The starting design is a nanobody of 118 residues, modelled against an ADF-H domain-containing protein from Schistosoma, of which the sequence here may be a single domain. Every structure and effect described comes from computational prediction, and none has been confirmed by experiment.

Target sequence: MDSGIRCQQSCIEAFEALKIHKHQRYLLFRICNKKEIEFLAGGDRKKNYDDLKNELIKAAMEGDGRYAVYDYETEGQAATLIFILWVPSSLDPKVKLLYAASKEAFKAKLDGVKHEVQINDVDEIDEQEIYRKVHKLS

Starting binder: EVQLVESGGGLVQPGGSLRLSCAASDYISSFNYMGWYRQAPGKGREFVAAIRSDGGTIYADSVKGRFTISRDNSKNTVYLQMNSLRAEDTAVYYCAALRGRGGVSVYWGQGTQVTVSS

Co-folded model of the target and the binder:
């Protein structure tokens, strides 16, 4: 069954801008109206993973999850796009399910994402965790 | 069972200052994130400012340069110094905290009213 989730055009535009033009370090998306994924905000290239962590924590405080794309760079290497499913364990089960059920349909619109991580606790929002997953899968 | 108790709200003129306090019933060092949200009548809660367990601070764009968040671990208290207050800052201010060890727990205070009016 299709998820029925609608991806706003702004999500595609923001993703292409990050992927092709490298305007931002990360992108944040949320589900609104129970059926739409919207581009919420991006972090410019001066931002880092700790800045993204702050945004994910804010979502949890507000009773929401996030999809995020993070442009992971290491010295001298090509950028690697990481898709993050943020579903803090404090969420209403219906909200958790909505993010989980809509994930694959959304990811299908984001061509070029190399890695996916799901994060449920603040202690899991760890750049070393991302490093391990990226390099173990390579 | 974690309790957050706000104080320091009140009536203040535009351009004035207030200092909000949030006392916690548990050690504030146990929270990954602690801060302030506000809610004006007929609006949703909006983020104001927060301080992380490592001391890093985060501010909403609308309050940067006017509000300062700080904490005193020995008093289990987080503070919000609000300067250059404007009418649009009128709201109920809520203390909030997040603990993310072995699961995410979110805690809210009861709120304190801040009114900016001539």

Residues are numbered sequentially along each chain, without an antibody numbering scheme. The binder lies across a target helix, with its Y33 against target I57, K58 and M61. From the framework, Y37 meets target M61 and E62, and F47 meets K58. In CDR2, R52 forms a salt bridge with target D50 and a hydrogen bond to N54, which binder I58 also touches. In CDR3, L98 and V106 rest on target M61.

Neighboring target loops complete the site. Binder N32 touches V122, binder V104 lies against P88 and S90, and the backbones of binder G103 and V104 hydrogen-bond to target D121 and S89, respectively. Each mutant is made from the incumbent, the best design so far, and compared with it.

## Mutant 1: position 106

Changing V to P at position 106 is predicted to weaken binding. This CDR3 residue still touches target M61, but binder G103 and V104 lose their backbone hydrogen bonds to the target. Binder Y37 also leaves target E62, and binder R52 approaches the like charge of target K53. Proline restricts the backbone and probably shifts the loop. The starting design remains the incumbent.

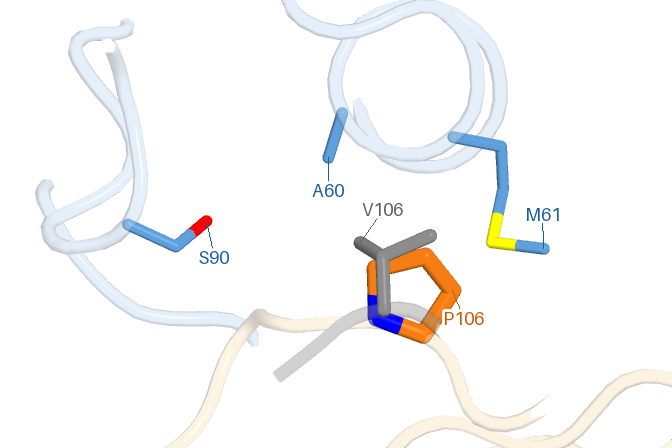
V to P at binder position 106 near target A60, M61 and S90, with the old side chain gray, the new one orange and target residues blue. Each close-up shows one of several predicted models, with close polar atoms joined by dashes; a bond that most other predictions lack is treated as absent in the text.

## Mutant 2: position 104

The mutation V to Y at position 104 is a large predicted loss for binding. Valine fits against target P88 and S90, whereas the tyrosine mutant yields no reliable model of the complex. The ring may be hard to accommodate in this design, but there are no dependable contacts to confirm that. The incumbent stands.

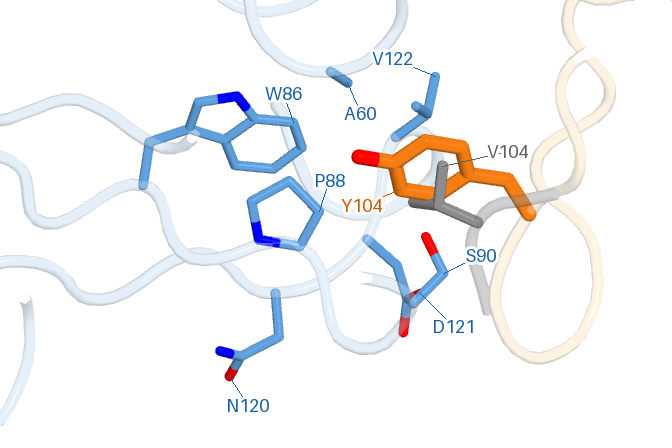
V to Y at binder position 104, with target P88, S90, D121 and V122.

## Mutant 3: position 33

If the binder acquires Y to V at position 33, the complex is expected to be more stable. The smaller CDR1 side chain keeps target I57 and M61 but gives up K58, while binder R52 moves near target K53. Neither that lost contact nor the pairing of like charges explains a gain. Possibly a compact hydrophobic residue lets the binder settle more comfortably on the helix. This mutant becomes the incumbent.

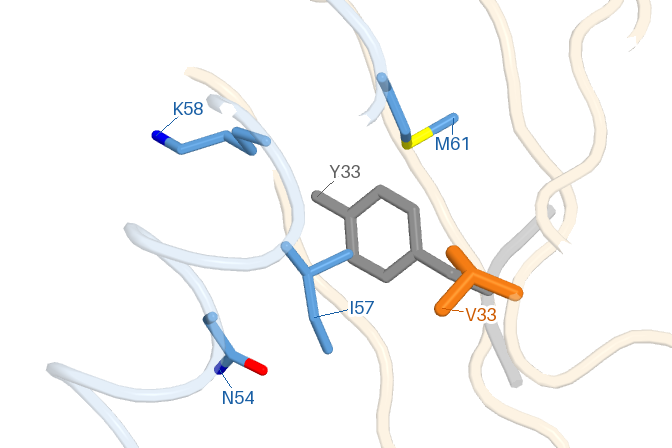
Y to V at binder position 33, with target N54, I57, K58 and M61.

## Mutant 4: position 102

Changing G to S at position 102 preserves predicted binding. Glycine and serine both merely graze target D121, so the added hydroxyl in CDR3 appears to find no useful partner. The incumbent keeps G102.

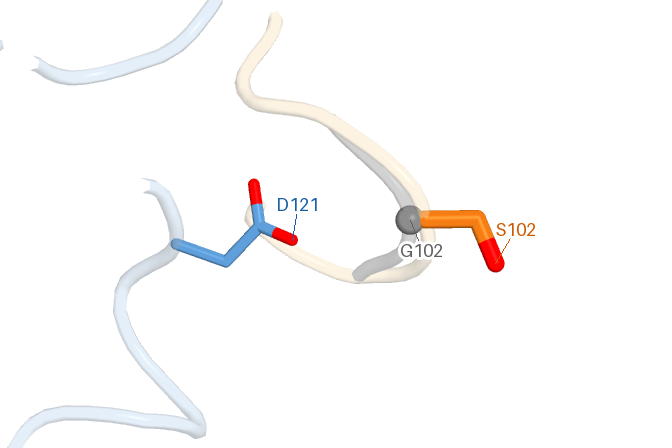
G to S at binder position 102, with target D121.

## Mutant 5: position 102

The mutation G to L at position 102 is computed to be binding-neutral. The faint contact with target D121 disappears, and leucine makes no lasting one in its place. This position seems to lie outside the working interface, and the incumbent is unchanged.

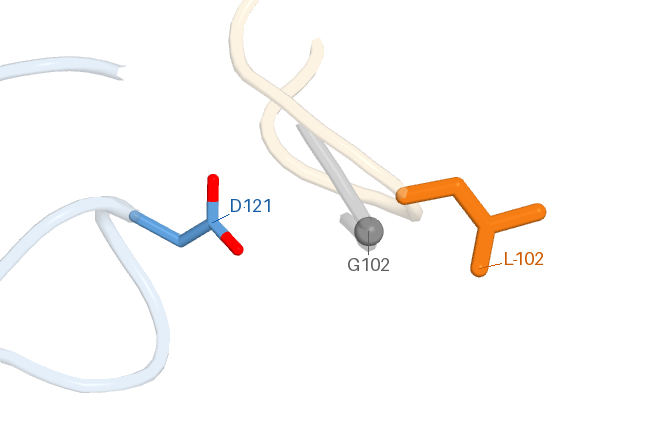
G to L at binder position 102, with target D121.

## Mutant 6: position 104

With V to Y at position 104, now alongside V33, the complex is expected to be about as stable as before. Tyrosine keeps target S90 and D121, gives up P88 and the bond to S89, and gains packing on V122 and a hydrogen bond to its backbone. Binder L98 loses target A60. These exchanges apparently balance, and V104 stays.

The same mutation carried a large predicted cost alongside Y33, showing how an effect can depend on the rest of the binder.

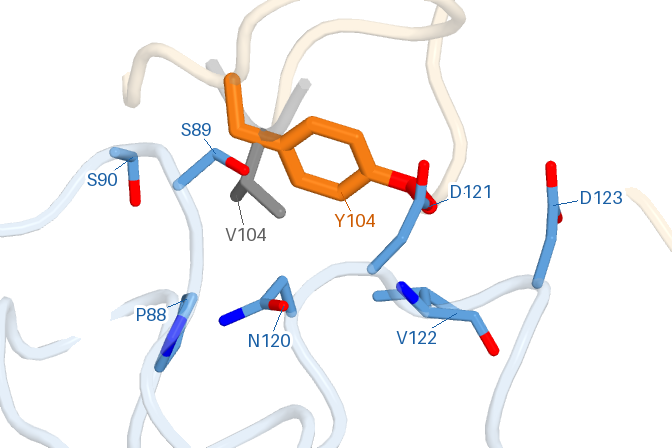
V to Y at binder position 104, with target P88, S89, S90, D121 and V122.

## Mutant 7: position 100

Changing G to Y at position 100 greatly weakens predicted binding. Glycine lets CDR3 skim target D121, V122 and D123. Tyrosine packs against D123, but binder N32 loses target V122 and binder V104 loses P88. The bulky ring probably displaces its neighbors, costing more than it adds. The incumbent keeps G100.

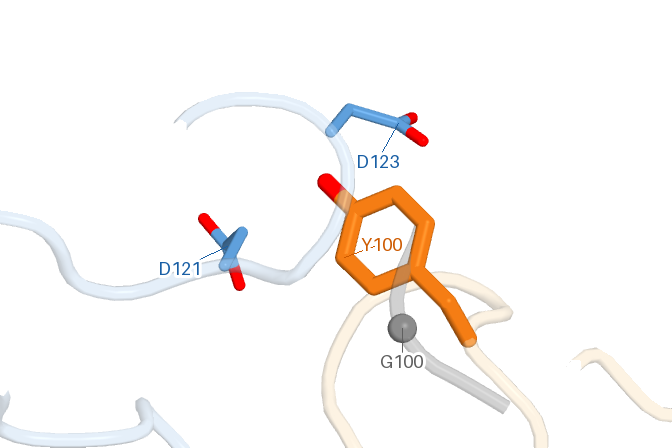
G to Y at binder position 100, with target D121 and D123.

## Mutant 8: position 32

The mutation N to Y at position 32 is a predicted gain for binding. In the incumbent, this CDR1 asparagine touches target V122 and hydrogen-bonds to D123. Tyrosine gives up that bond but spans V122 and I57. Covering both hydrophobic side chains with a ring is plausibly worth more than a polar bond that competes with water. The new incumbent carries Y32 and V33.

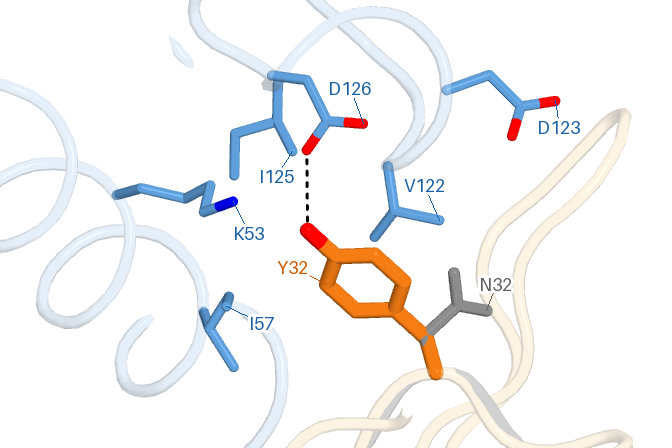
N to Y at binder position 32, with target I57, V122 and D123.

## Mutant 9: position 103

Given G to N at position 103, the modelled complex is about as stable as before. The hydrogen bond to target D121 comes from the binder backbone, which asparagine supplies as well as glycine does. The incumbent keeps G103.

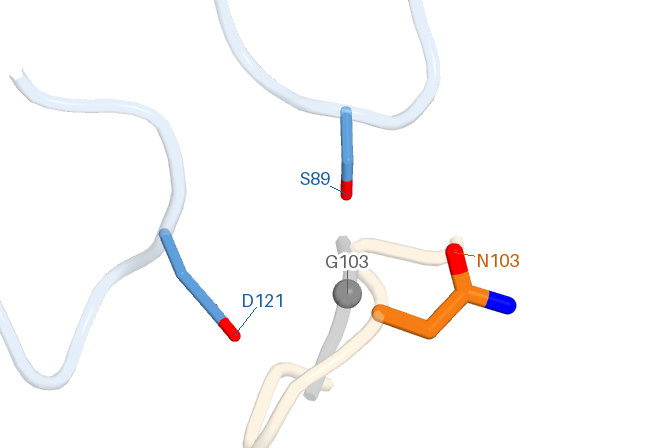
G to N at binder position 103, with target S89 and D121.

## Mutant 10: position 98

Changing L to G at position 98 weakens predicted binding. Leucine covers target A60 and M61, while glycine holds no persistent contact, and binder V104 loses its bond to target S89. Binder V33 picks up contact with M61, but this apparently cannot replace the hydrophobic packing from CDR3. L98 stays.

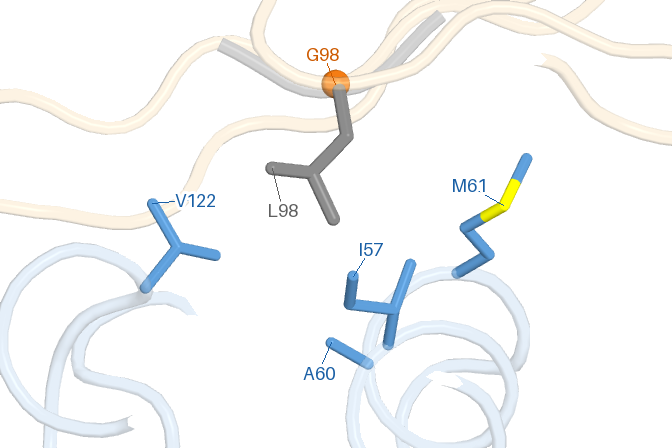
L to G at binder position 98, with target I57, A60, M61 and V122.

## Mutant 11: position 96

The mutation A to V at position 96 is a large computed loss for binding. Alanine, at the base of CDR3, only brushes target M61, yet with valine the complex cannot be modelled with confidence. A branched side chain may crowd M61 or the binder's own loop, though the cause is uncertain. A96 stays.

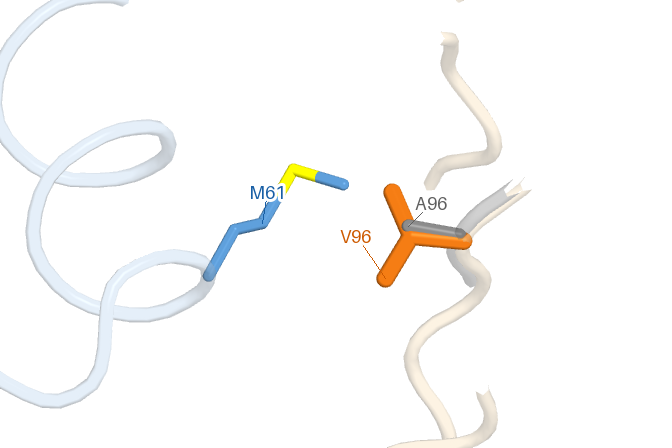
A to V at binder position 96, laid onto the earlier design's pose, with target M61.

## Mutant 12: position 32

If the binder acquires Y to D at position 32, the complex is expected to be far less stable. Aspartate loses target I57 and scarcely reaches V122. New backbone hydrogen bonds, from binder G100 to target V122 and D123 and from binder V104 to D121, do not compensate. The likely costs are lost hydrophobic cover and a negative charge near the acidic D123 and D126 of the target. Y32 stays.

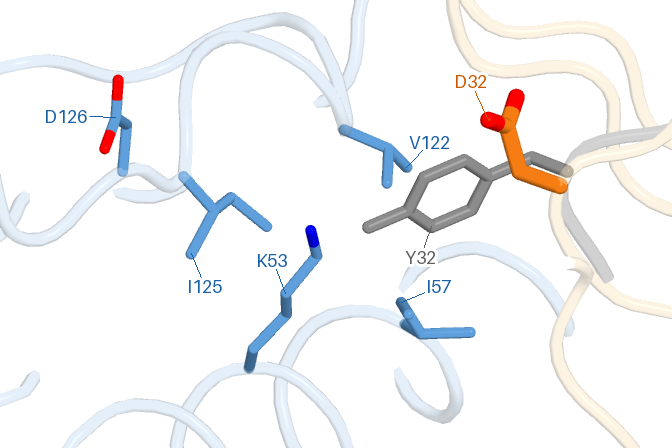
Y to D at binder position 32, with target I57, V122, I125 and D126.

## Mutant 13: position 58

Changing I to V at position 58 is predicted to weaken binding. Both CDR2 side chains lie against target N54, so the contacts offer no clear explanation. Valine, one carbon smaller, may fill the space less well. The incumbent keeps I58.

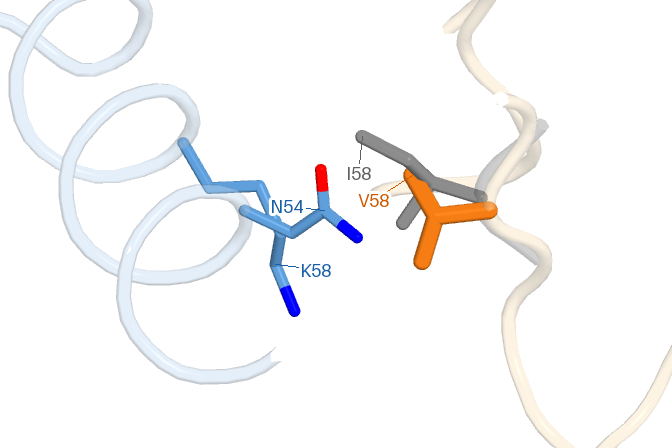
I to V at binder position 58, with target N54 and K58.

## Mutant 14: position 54

The mutation D to Y at position 54 is a predicted loss for binding. The CDR2 aspartate only grazes target K53, and tyrosine finds no stable partner. Opposite charges attract even without close contact, so removing the acid may sacrifice a loose attraction to the lysine. D54 stays.

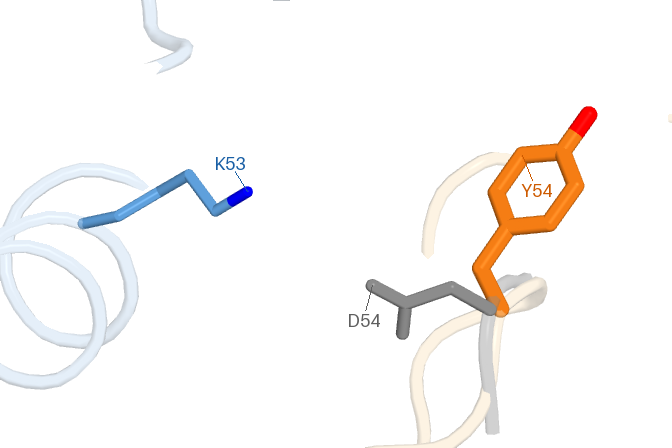
D to Y at binder position 54, with target K53.

## Mutant 15: position 103

With G to S at position 103, the complex is expected to keep about the same stability. Serine retains the backbone hydrogen bond to target D121, and its side chain adds no evident contact. The incumbent is unchanged.

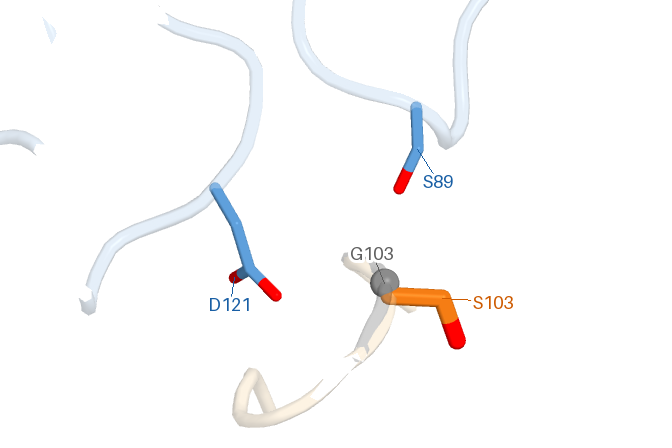
G to S at binder position 103, with target S89 and D121.

## Mutant 16: position 32

Changing Y to R at position 32 weakens predicted binding. Arginine leaves target I57 and V122 to pack against D123 and form a salt bridge with it, while binder L98 gains contact with V122. Even a well-matched charge seems a poor trade for the ring's hydrophobic packing. Y32 stays.

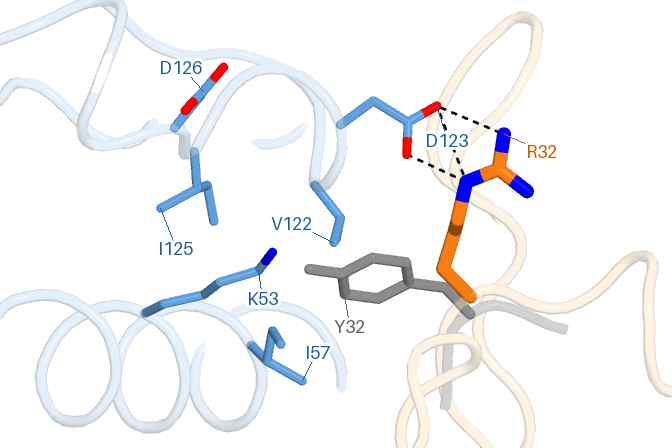
Y to R at binder position 32, with target I57, V122 and D123.

## Mutant 17: position 103

The mutation G to D at position 103 is binding-neutral in the model. The backbone bond to target D121 fades to a slight touch, and binder V104 loses its bond to S89, but the backbone of binder R101 bonds to target D123. Binder L98 shifts from target M61 to V122, while binder V33 takes up M61. The rearrangement appears to compensate, and G103 stays.

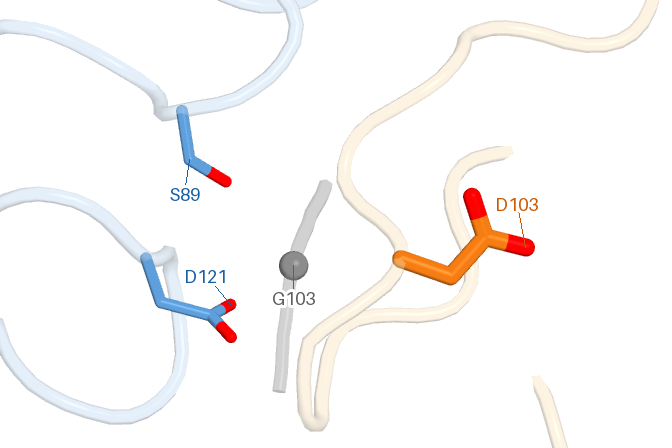
G to D at binder position 103, with target S89 and D121.

## Mutant 18: position 32

Given Y to L at position 32, the complex is predicted to be less stable. Leucine touches target V122 and D123 but misses I57, and binder G103 and V104 lose their backbone bonds to the target. Hydrophobicity alone seems insufficient, since only tyrosine among the residues tried here reaches I57. The incumbent stands.

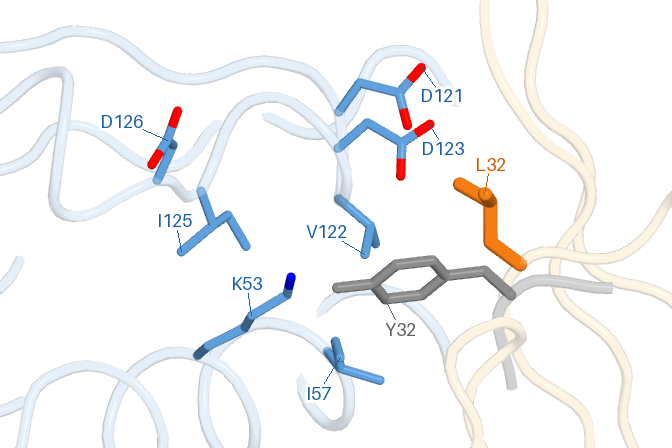
Y to L at binder position 32, with target I57, V122 and D123.

## The resulting design

The best design carries Y to V at position 33 and N to Y at position 32. It has a confidently modelled interface and is predicted to bind far better than the start.

Final binder: EVQLVESGGGLVQPGGSLRLSCAASDYISSFYVMGWYRQAPGKGREFVAAIRSDGGTIYADSVKGRFTISRDNSKNTVYLQMNSLRAEDTAVYYCAALRGRGGVSVYWGQGTQVTVSS

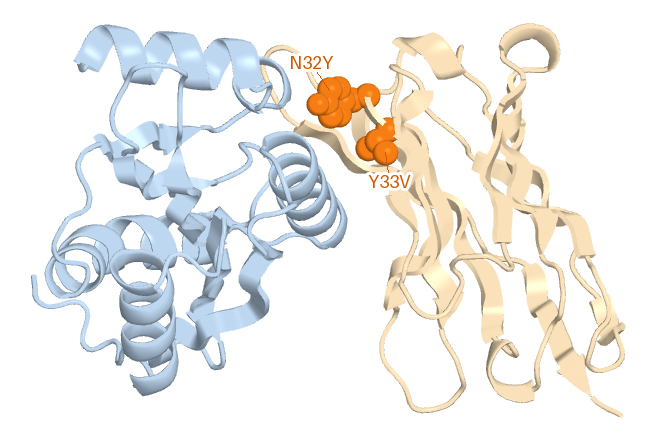
The final complex, with the target pale blue, the binder pale orange and the side chains that differ from the start as orange spheres.

## What the target wants

The predictions favor hydrophobic cover over target I57, A60, M61 and V122. On the binder, that means an aromatic ring at 32 spanning I57 and V122, a compact valine at 33, leucine at 98 and valine at 106. Along the same helix, they favor isoleucine at 58 against target N54 and an acid at 54 near target K53. Binder Y37, F47 and R52 hold target E62, K58 and D50, respectively, although their importance is untested.

Binder V104 and the CDR3 backbone engage the target loops around S89 and D121. Positions 102 and 103 tolerate every substitution tried without a predicted gain, while tolerance of tyrosine at 104 depends on the background. The predictions disfavor added bulk at 96 and 100, proline at 106, removal of the side chain at 98, and trading the ring at 32 for leucine or a charge, especially a negative one.